# Tuning a minibinder for the ribonuclease VapC

VapC is a bacterial ribonuclease, typically the toxin of a toxin–antitoxin pair.

Target sequence: MIVVDANLLLYAYDDQSPFHNRARIWTEEVFSDAAPVGLPWQTIYAFLRIVTNPRLPGQHFSMAEGIATVDQWLTQPNVRLLSPSERHWLIFQQMLLEGQARGPMTTDAQLAALTIEYGGVLHTTDRDFSRFPGLRWINPLIQS

Starting minibinder, 76 residues: MSDSLTLEVKDDKVIVRDENGREMEIPLEPGREPLLAFVYGKPGNRIISFIVRDPSTGKRYDVSVSKDSVKVEELN

A model of the two together, with the target as the first chain:
Amino acid sequence: MIVVDANLLLYAYDDQSPFHNRARIWTEEVFSDAAPVGLPWQTIYAFLRIVTNPRLPGQHFSMAEGIATVDQWLTQPNVRLLSPSERHWLIFQQMLLEGQARGPMTTDAQLAALTIEYGGVLHTTDRDFSRFPGLRWINPLIQS
Amino acid sequence: MSDSLTLEVKDDKVIVRDENGREMEIPLEPGREPLLAFVYGKPGNRIISFIVRDPSTGKRYDVSVSKDSVKVEELN
């Protein structure tokens, strides 16, 4: 299962990003393939918060545009929403402690724990995920 | 076109219509799985893009639609 970080999706919808074209092509390939895609709730929350924020550079989506975009993802037959199970807290504690996650890094630890919980591979451009032992992750934009 | 574009998907094409009634037709490969479209660019001047595949050659094309243009590029 491919677990998707918000940054990749943000790049795909931001034509000012130097990664825009690569991220857009990657998103289309992955979301139209037969292989399962795990879409964390955290990824959706981060995407909507950032694309609709008028104080940040970039997309300046209306909330209607943001919702329509997420709806498109969720209509793809290989895409599944990922929710934490009851086991999440134990895995998350391990990520917090072993990854030495503090403050904003607790969000990354949550994504790492969710990825491990579902036996997935996290796709992200953020090298900080190397701090989490047992997490499988790749940057798909440097390997394409 | 970004604020008032309408998109009509048919079996073998996409029709993009602006608020002035101008139409653009973009051929699609028949039987392609769900089309994922990307919306980006500035408010009031959005770009809609998607990737289509020619079933006869297997070649992929990146199609970008804006208010004044349609751009088609072959992907490697």
């Amino acid at each position: 299962m491919i677990v998707v970080d918000a940054n990749l999706l943000l790049y795909a919808y931001d034509d000012q990003s130097p990664f825009h074209n690569r991220a857009r092509i990657w998103t289309e390939e992955v979301f139209s393939d037969a292989a399962p895609v795990g879409l964390p709730w955290q990824t959706i929350y981060a995407f909507l918060r950032i694309v609709t924020n008028p104080r940040l550079p970039g997309q300046h989506f209306s909330m209607a545009e943001g919702i329509a975009t997420v709806d498109q993802w969720l209509t793809q037959p290989n895409v599944r929403l990922l929710s934490p199970s009851e086991r999440h807290w134990l895995i998350f504690q391990q990520m917090l402690l072993e990854g030495q996650a503090r403050g904003p890094m607790t969000t990354d630890a949550q994504l790492a724990a969710l990825t491990i919980e579902y036996g997935g591979v996290l796709h992200t451009t953020d090298r900080d995920f190397s701090r989490f032992p047992g997490l499988r992750w790749i940057n798909p934009l440097i390997q394409s | 076109m970004s604020d008032s574009l309408t998109l009509e998907v048919k079996d073998d094409k996409v029709i993009v219509r602006d608020e002035n009634g101008r139409e653009m037709e973009i051929p699609l490969e028949p039987g392609r799985e769900p089309l994922l479209a990307f919306v980006y660019g500035k408010p009031g001047n959005r770009i809609i893009s998607f990737i289509v595949r020619d079933p006869s050659t297997g070649k992929r094309y990146d199609v970008s639609v804006s208010k004044d243009s349609v751009k088609v590029e072959e992907l490697n």

The site is mostly helical. It includes VapC's A12 and Y13, a stretch from H20 to S32, and another from A64 to W73, with loops supplying D15, Q59 to S62, and Q76. All structures and binding effects here are computational predictions, not experimental measurements.

Every substitution is in the binder. Each mutant is built on and compared with the parent sequence, meaning the best design up to that point.

## 1. I51->T

Q: Binder I51, on strand 5, rests against VapC's I25 and E28. What does threonine do here?

A: Predicted affinity is lower, and the mutant has no reliable docking position. Threonine keeps isoleucine's branching but is shorter and more polar, so it probably covers the target's I25 less well.

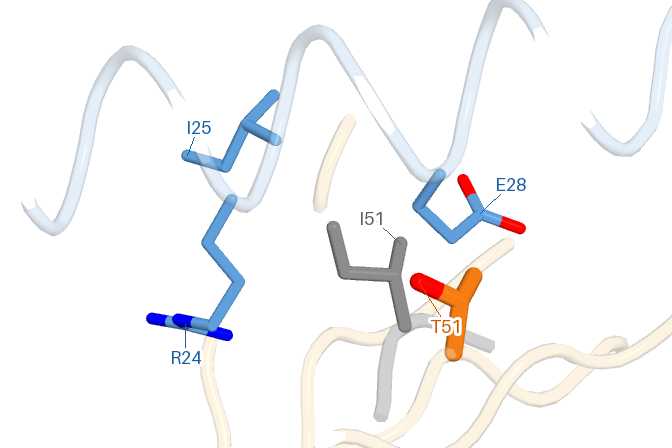
I51->T beside VapC's R24, I25 and E28, with the old side chain gray, the new one orange and target residues blue. Dashes in these pictures mark polar contacts in a single prediction; some don't hold up in repeat predictions, and the text doesn't count them.

## 2. R46->S

Q: The binder's loop residue R46 forms a salt bridge with VapC's E65 and hydrogen bonds to the backbone of its Q59 and H60. How does serine compare?

A: It ranks lower, with an uncertain placement. Serine likely lacks both the reach and the positive charge for those interactions.

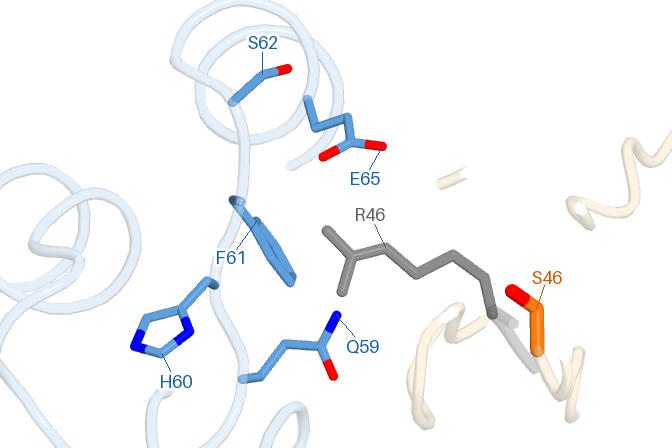
R46->S with VapC's Q59, H60, F61, S62 and E65.

## 3. R32->H + P34->Q + L36->Y

Q: In one binder loop, R32 grazes the target's E28 and S32, P34 grazes its Q76 and P77, and L36 sits against its T27, F31 and Q72. What if all three change?

A: The combination is expected to reduce affinity, and no dependable complex emerges. L36 had the most substantial contacts, making tyrosine a suspect, but the effects cannot be separated.

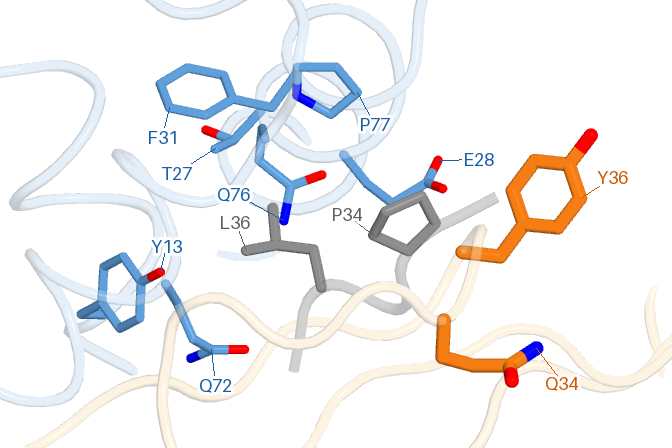
L36->Y and P34->Q, overlaid on the parent's pose, near VapC's Y13, T27, E28, F31, Q72, Q76 and P77.

## 4. F38->M

Q: F38, on binder strand 4, nestles among VapC's A12, Y13, R24, T27 and E28. What happens with methionine?

A: It is predicted to be tolerated, ranking about level with the parent sequence, which stays. M38 keeps those neighbors except E28. Elsewhere, binder L36 gains a backbone hydrogen bond to target S32, binder S49 leans on target R24, and binder R46 loses its bond to target Q59. A flexible hydrophobic chain can apparently stand in for the ring.

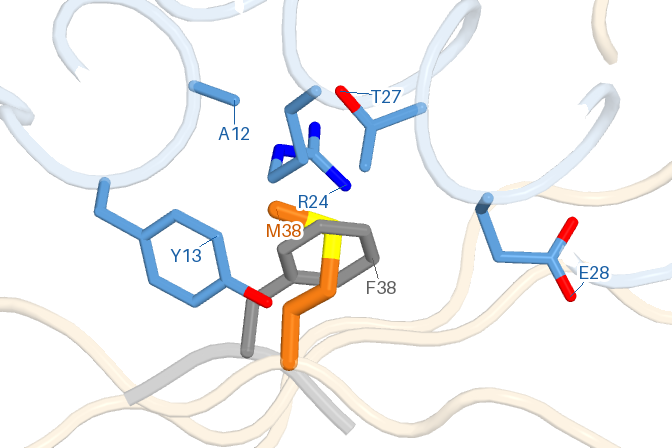
F38->M among VapC's A12, Y13, R24, T27 and E28.

## 5. I51->E

Q: How does glutamate fare where binder I51 meets the target's I25 and E28?

A: The mutant ranks lower and cannot be placed with confidence. A carboxylate is a poor partner for I25 and may be repelled by VapC's E28 and E29. As with threonine, losing hydrophobic contact could be the underlying cost.

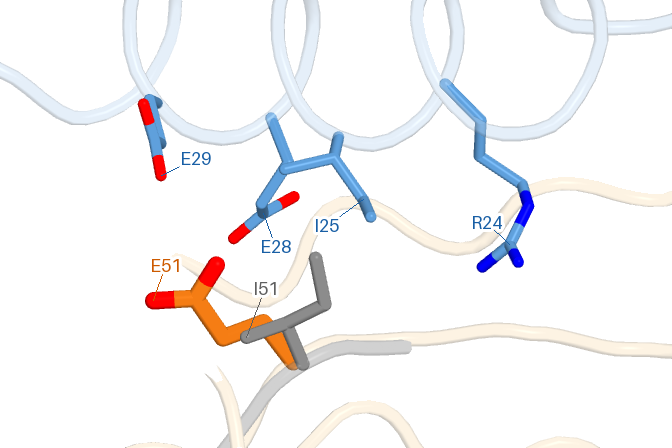
I51->E near VapC's R24, I25, E28 and E29.

## 6. L36->W

Q: Binder L36 touches VapC's T27, F31 and Q72. What does tryptophan make of this spot?

A: Predicted affinity is lower, and the binding position is unresolved. Tryptophan offers more hydrophobic surface, but its flat rings may not match a space that suits leucine's shape.

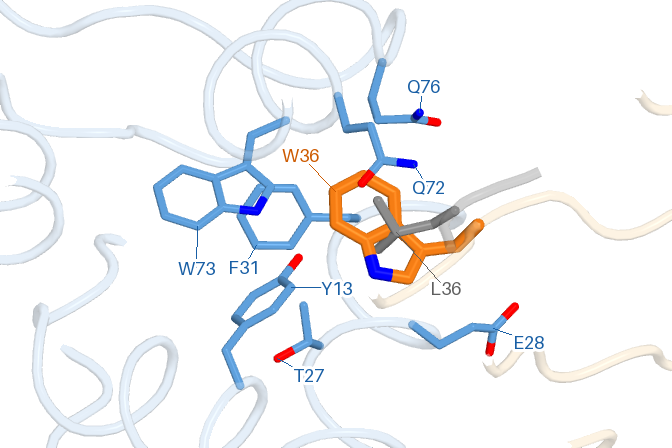
L36->W with VapC's Y13, T27, E28, F31, Q72, W73 and Q76.

## 7. L35->Y + Y40->P + R60->L

Q: Binder L35 brushes the target's Q72 and Q76, Y40 lies against its Y13, D15 and H20, and R60 forms a salt bridge with its E29. What follows from replacing them together?

A: This is predicted to be severely damaging, leaving no credible docking. Proline removes an aromatic ring and may distort strand 4, while leucine cannot form the salt bridge. Either could contribute, as could the new tyrosine.

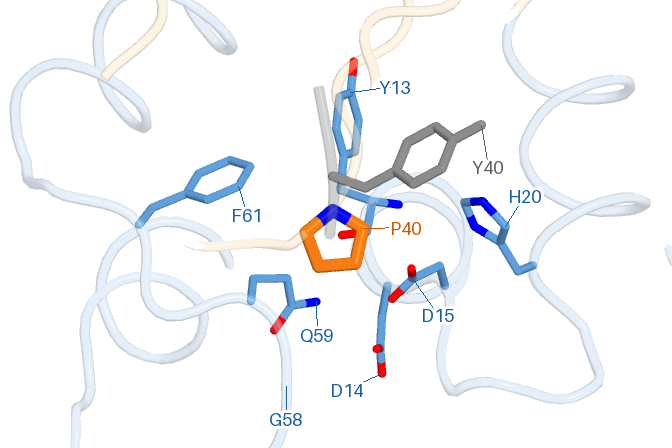
Y40->P, overlaid on the parent's pose, near VapC's Y13, D14, D15, H20, G58, Q59 and F61.

## 8. A37->E + F38->A + V39->Y

Q: Binder A37 hydrogen bonds through its backbone to VapC's Q72, F38 occupies the patch around its Y13 and R24, and V39 skims its Y13, F61 and E65. How does rewriting this stretch turn out?

A: It ranks much lower, without a trustworthy pose. Alanine would leave most of F38's space empty, and the larger neighbors might crowd the interface, though no substitution is isolated.

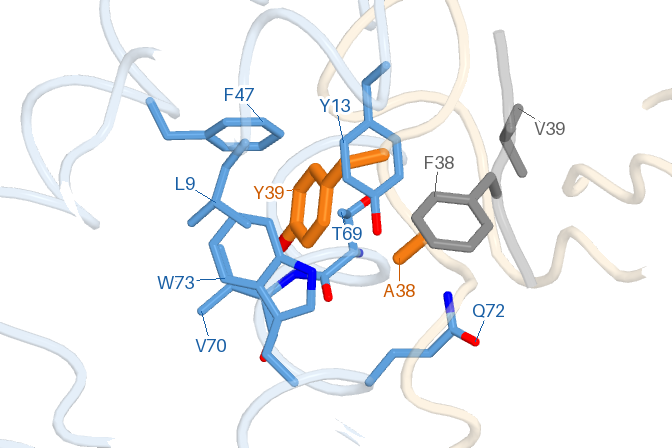
F38->A and V39->Y, overlaid on the parent's pose, with VapC's L9, Y13, F47, T69, V70, Q72 and W73.

## 9. F38->L

Q: What does leucine do in place of binder F38, among the target's A12, Y13, R24, T27 and E28?

A: Predicted affinity is higher, and this mutant becomes the parent sequence. L38 keeps all those neighbors. The changes seen at binder L36, S49 and R46 with methionine recur, and binder I51 now also reaches target E29. Leucine may let the surrounding residues settle a little differently, but the contacts do not clearly explain the gain.

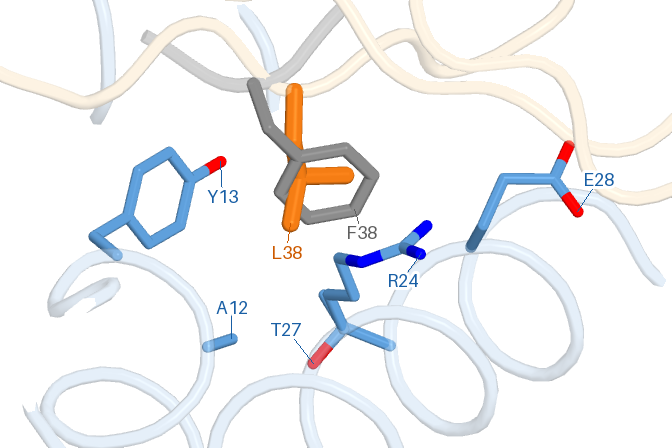
F38->L among VapC's A12, Y13, R24, T27 and E28.

## 10. L38->M + P43->G + R46->M

Q: Binder L38 now fills that patch, P43 rests on VapC's H60, and R46 pairs with its E65. What is the effect of changing all three?

A: The mutant ranks lower. M38 keeps leucine's neighbors, but G43 and M46 have no lasting hold on the target. New hydrogen bonds, from binder L35's backbone to target Q76 and binder S49 to target E28, do not compensate. Losing the salt bridge is a plausible cost, consistent with R46->S, although methionine at 38 also did less well than leucine when each was tried alone.

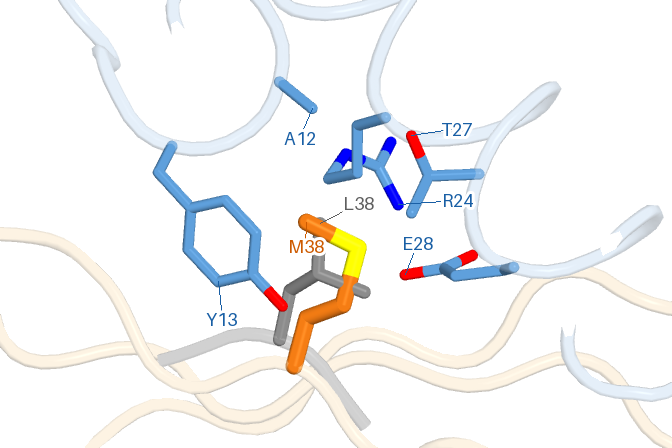
L38->M among VapC's A12, Y13, R24, T27 and E28.

## 11. P34->A + V39->P + Y40->E

Q: Binder P34 touches the target's P77, V39 grazes its Y13 and F61, and Y40 contacts its Y13, D15, H20 and R24. How does this trio of substitutions fare?

A: It is expected to reduce affinity sharply, and the placement becomes unreliable. Proline may disrupt strand 4, and glutamate trades a ring for a negative charge near VapC's D15. Their individual shares are unknown.

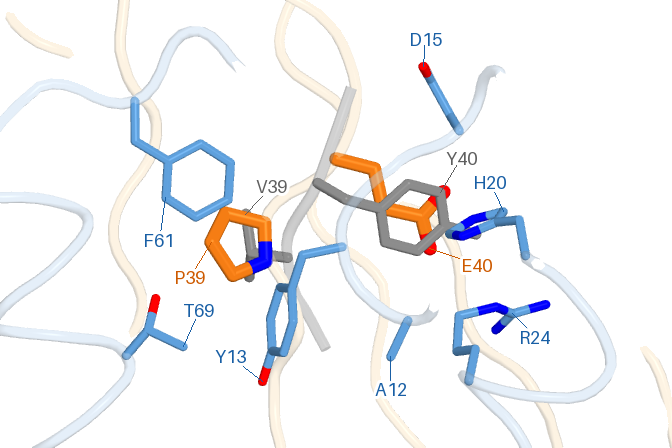
Y40->E and V39->P with VapC's A12, Y13, D15, H20, R24, F61 and T69.

## 12. L36->H

Q: Binder L36 now sits against VapC's F31 and Q72, with a backbone hydrogen bond to its S32. What about histidine?

A: Predicted affinity is far lower, with no convincing bound position. Histidine is flat and polar, probably a poor match beside the target's F31. Together with tryptophan, it suggests a preference for leucine's branched aliphatic shape.

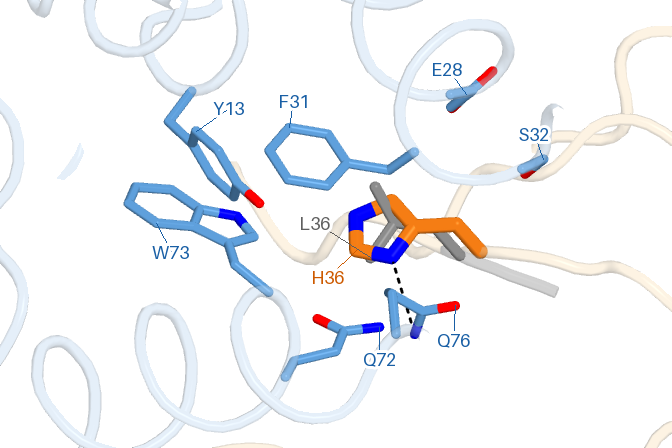
L36->H with VapC's Y13, E28, F31, S32, Q72, W73 and Q76.

## 13. P34->A + L38->F + I48->V

Q: Binder P34 touches target P77, L38 fills the patch by target Y13 and R24, and I48 on strand 5 has no stable contact with VapC. What do these substitutions do together?

A: The mutant ranks much higher and becomes the parent sequence. F38 has the same neighbors as leucine, while A34 and V48 make no persistent target contact. The binder shifts, engaging its N-terminus: S4 hydrogen bonds to VapC's S62 and rests on its E65, and L5's backbone bonds to that same glutamate. The contacts that binder L36, S49 and I51 gained with F38->L disappear.

Phenylalanine simply restores the starting residue, so P34->A, I48->V or both probably help, perhaps by letting the binder reseat itself.

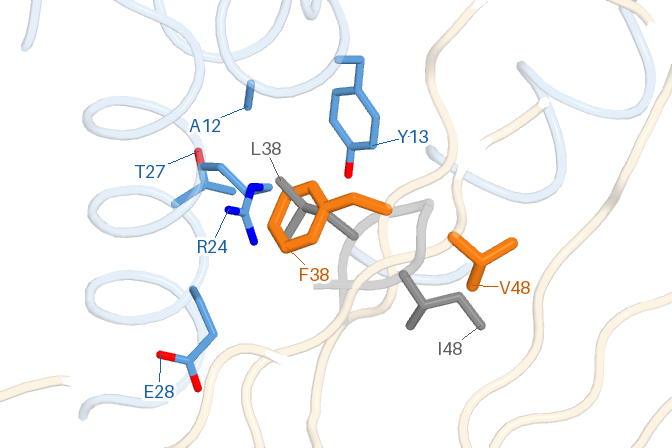
L38->F and I48->V, with VapC's A12, Y13, R24, T27 and E28.

## 14. Y40->F

Q: Binder Y40 lies against the target's Y13, D15 and H20. What happens when only its hydroxyl is removed?

A: The substitution is predicted to be highly damaging, and the docking is no longer dependable. The hydroxyl may suit the polar surroundings of VapC's D15 and H20, but the parent shows no hydrogen bond from it to the target, so the contacts leave the size of the loss unexplained.

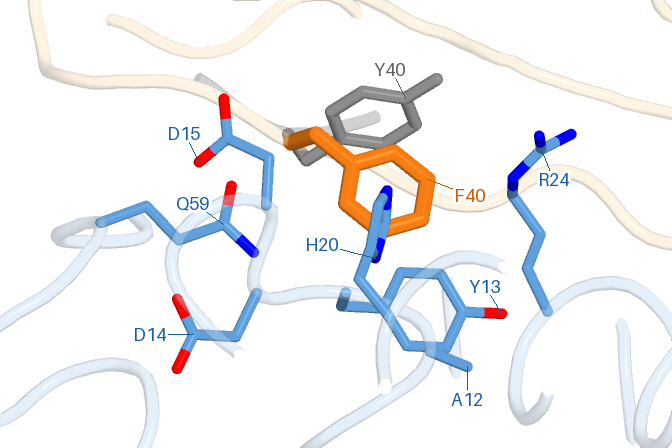
Y40->F, overlaid on the parent's pose, near VapC's A12, Y13, D14, D15, H20, R24 and Q59.

## 15. D3->Y + L36->M + I51->V

Q: Binder D3 brushes VapC's E65, L36 contacts its T27, F31, Q72 and Q76, and I51 meets its I25 and E28. How does this combination compare?

A: It ranks far lower. Y3 still only brushes target E65, M36 touches just E28 and F31, and V51 keeps E28 but loses I25. Binder S49 gains contact with target R24, but the N-terminal hydrogen bonds vanish, as does binder T6's contact with target A64. Hydrophobicity alone may be insufficient at 36 and 51, though the substitutions are not separated here.

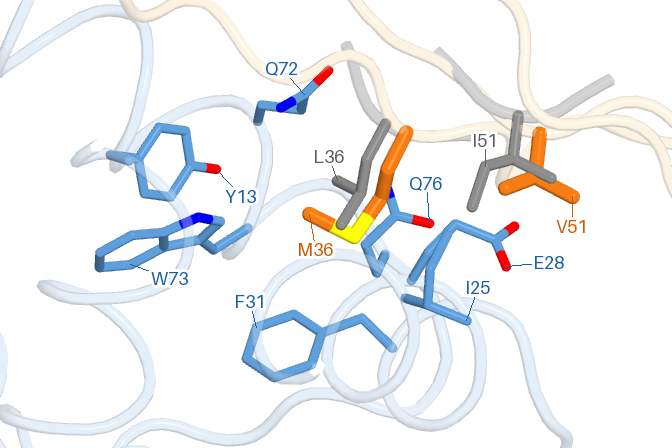
L36->M and I51->V with VapC's Y13, I25, E28, F31, Q72, W73 and Q76.

## 16. L5->R + L36->Y + R53->N

Q: Binder L5 bonds through its backbone to target E65, L36 sits among target T27, F31, Q72 and Q76, and R53 hydrogen bonds to target S32. What results from replacing them?

A: Predicted affinity is much lower. The binder docks differently: Y36 now lies against VapC's Y13 and F61 and hydrogen bonds to its Q59, R5 merely grazes its E28, and N53 has no stable partner. Tyrosine may again be a poor fit for leucine's site, but the other substitutions could also drive the move.

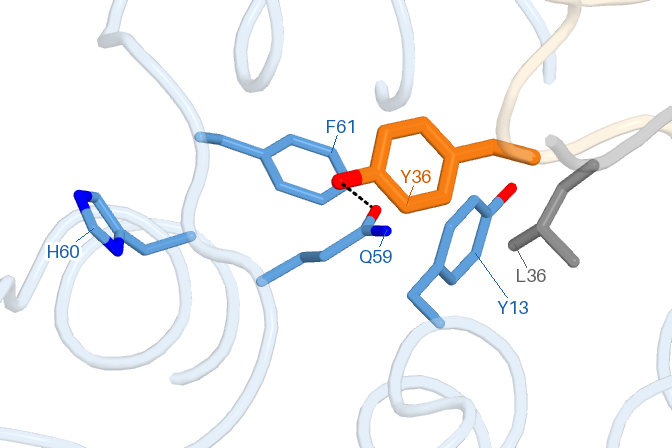
L36->Y, with the old binder laid onto the new pose, near VapC's Y13, Q59, H60 and F61.

## 17. E29->P + L35->K + P43->A

Q: The binder's own E29 has no lasting target contact, L35 touches VapC's S32 and bonds through its backbone to its Q76, and P43 grazes its H60. What do these loop substitutions do?

A: They are expected to enhance affinity, and the mutant becomes the parent sequence. K35 preserves leucine's contacts, while P29 and A43 stay largely clear of VapC. Binder L36 gains target E28 and loses Q76, and binder F38 loses target A12. Proline might stiffen its loop, and the added net positive charge might suit this acidic surface, but the contacts offer no clear explanation.

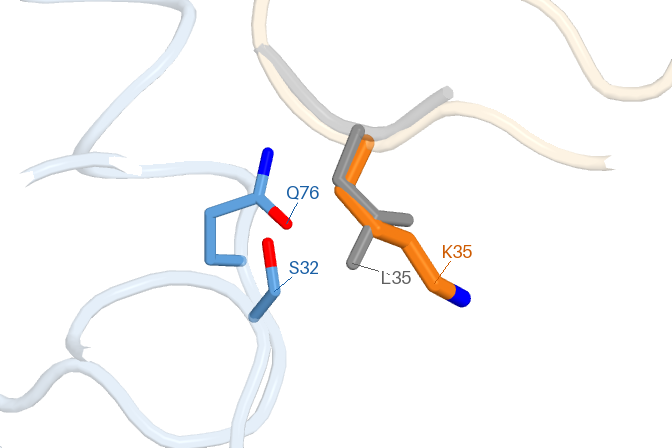
L35->K beside VapC's S32 and Q76.

## What VapC wants from a binder

The best design is mutant 17, which ranks far higher than the start and has a confidently predicted interface. It carries E29->P + P34->A + L35->K + P43->A + I48->V.

Final sequence: MSDSLTLEVKDDKVIVRDENGREMEIPLPPGREAKLAFVYGKAGNRIVSFIVRDPSTGKRYDVSVSKDSVKVEELN

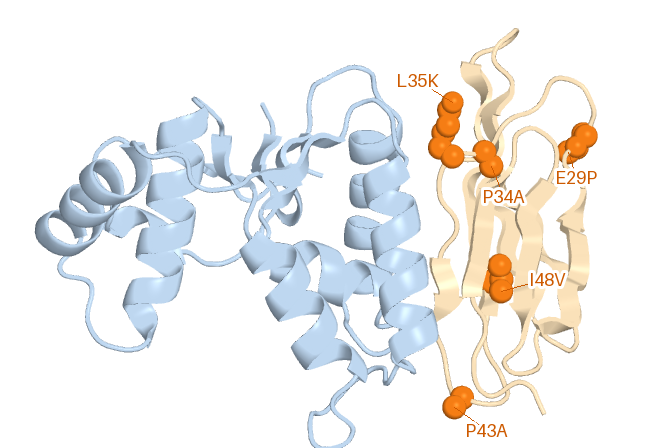
The final complex, with VapC pale blue, the binder pale orange and side chains that differ from the start as orange spheres.

The predictions favor a hydrophobic center with specific shapes. Binder position 36 prefers leucine, near the target's T27 and Q72. Position 38 takes a sizable hydrophobic residue against VapC's Y13, R24, T27 and E28, with phenylalanine, leucine and methionine all workable. Position 40 prefers tyrosine, hydroxyl included, beside the target's D15 and H20, and position 51 prefers isoleucine against its I25.

Around this center, the modelled complex pairs opposite charges: binder R46 with target E65, R53 with E28, R60 with E29, and D62 with R24. Of these, only R46 was tested alone. Binder S4, L5 and T6 extend the interface over VapC's S62, A64, E65 and A68, and backbone hydrogen bonds link binder K35, A37 and G41 to target Q76, Q72 and Q59, respectively.

The predictions argue against rings at binder position 36, polar residues at 51, and removing the arginine at 46 or the hydroxyl at 40. Proline in strand 4 also looks risky, though it appeared only in combinations. The lasting predicted gains came from combinations that changed peripheral residues while leaving the central side chains as they were at the start.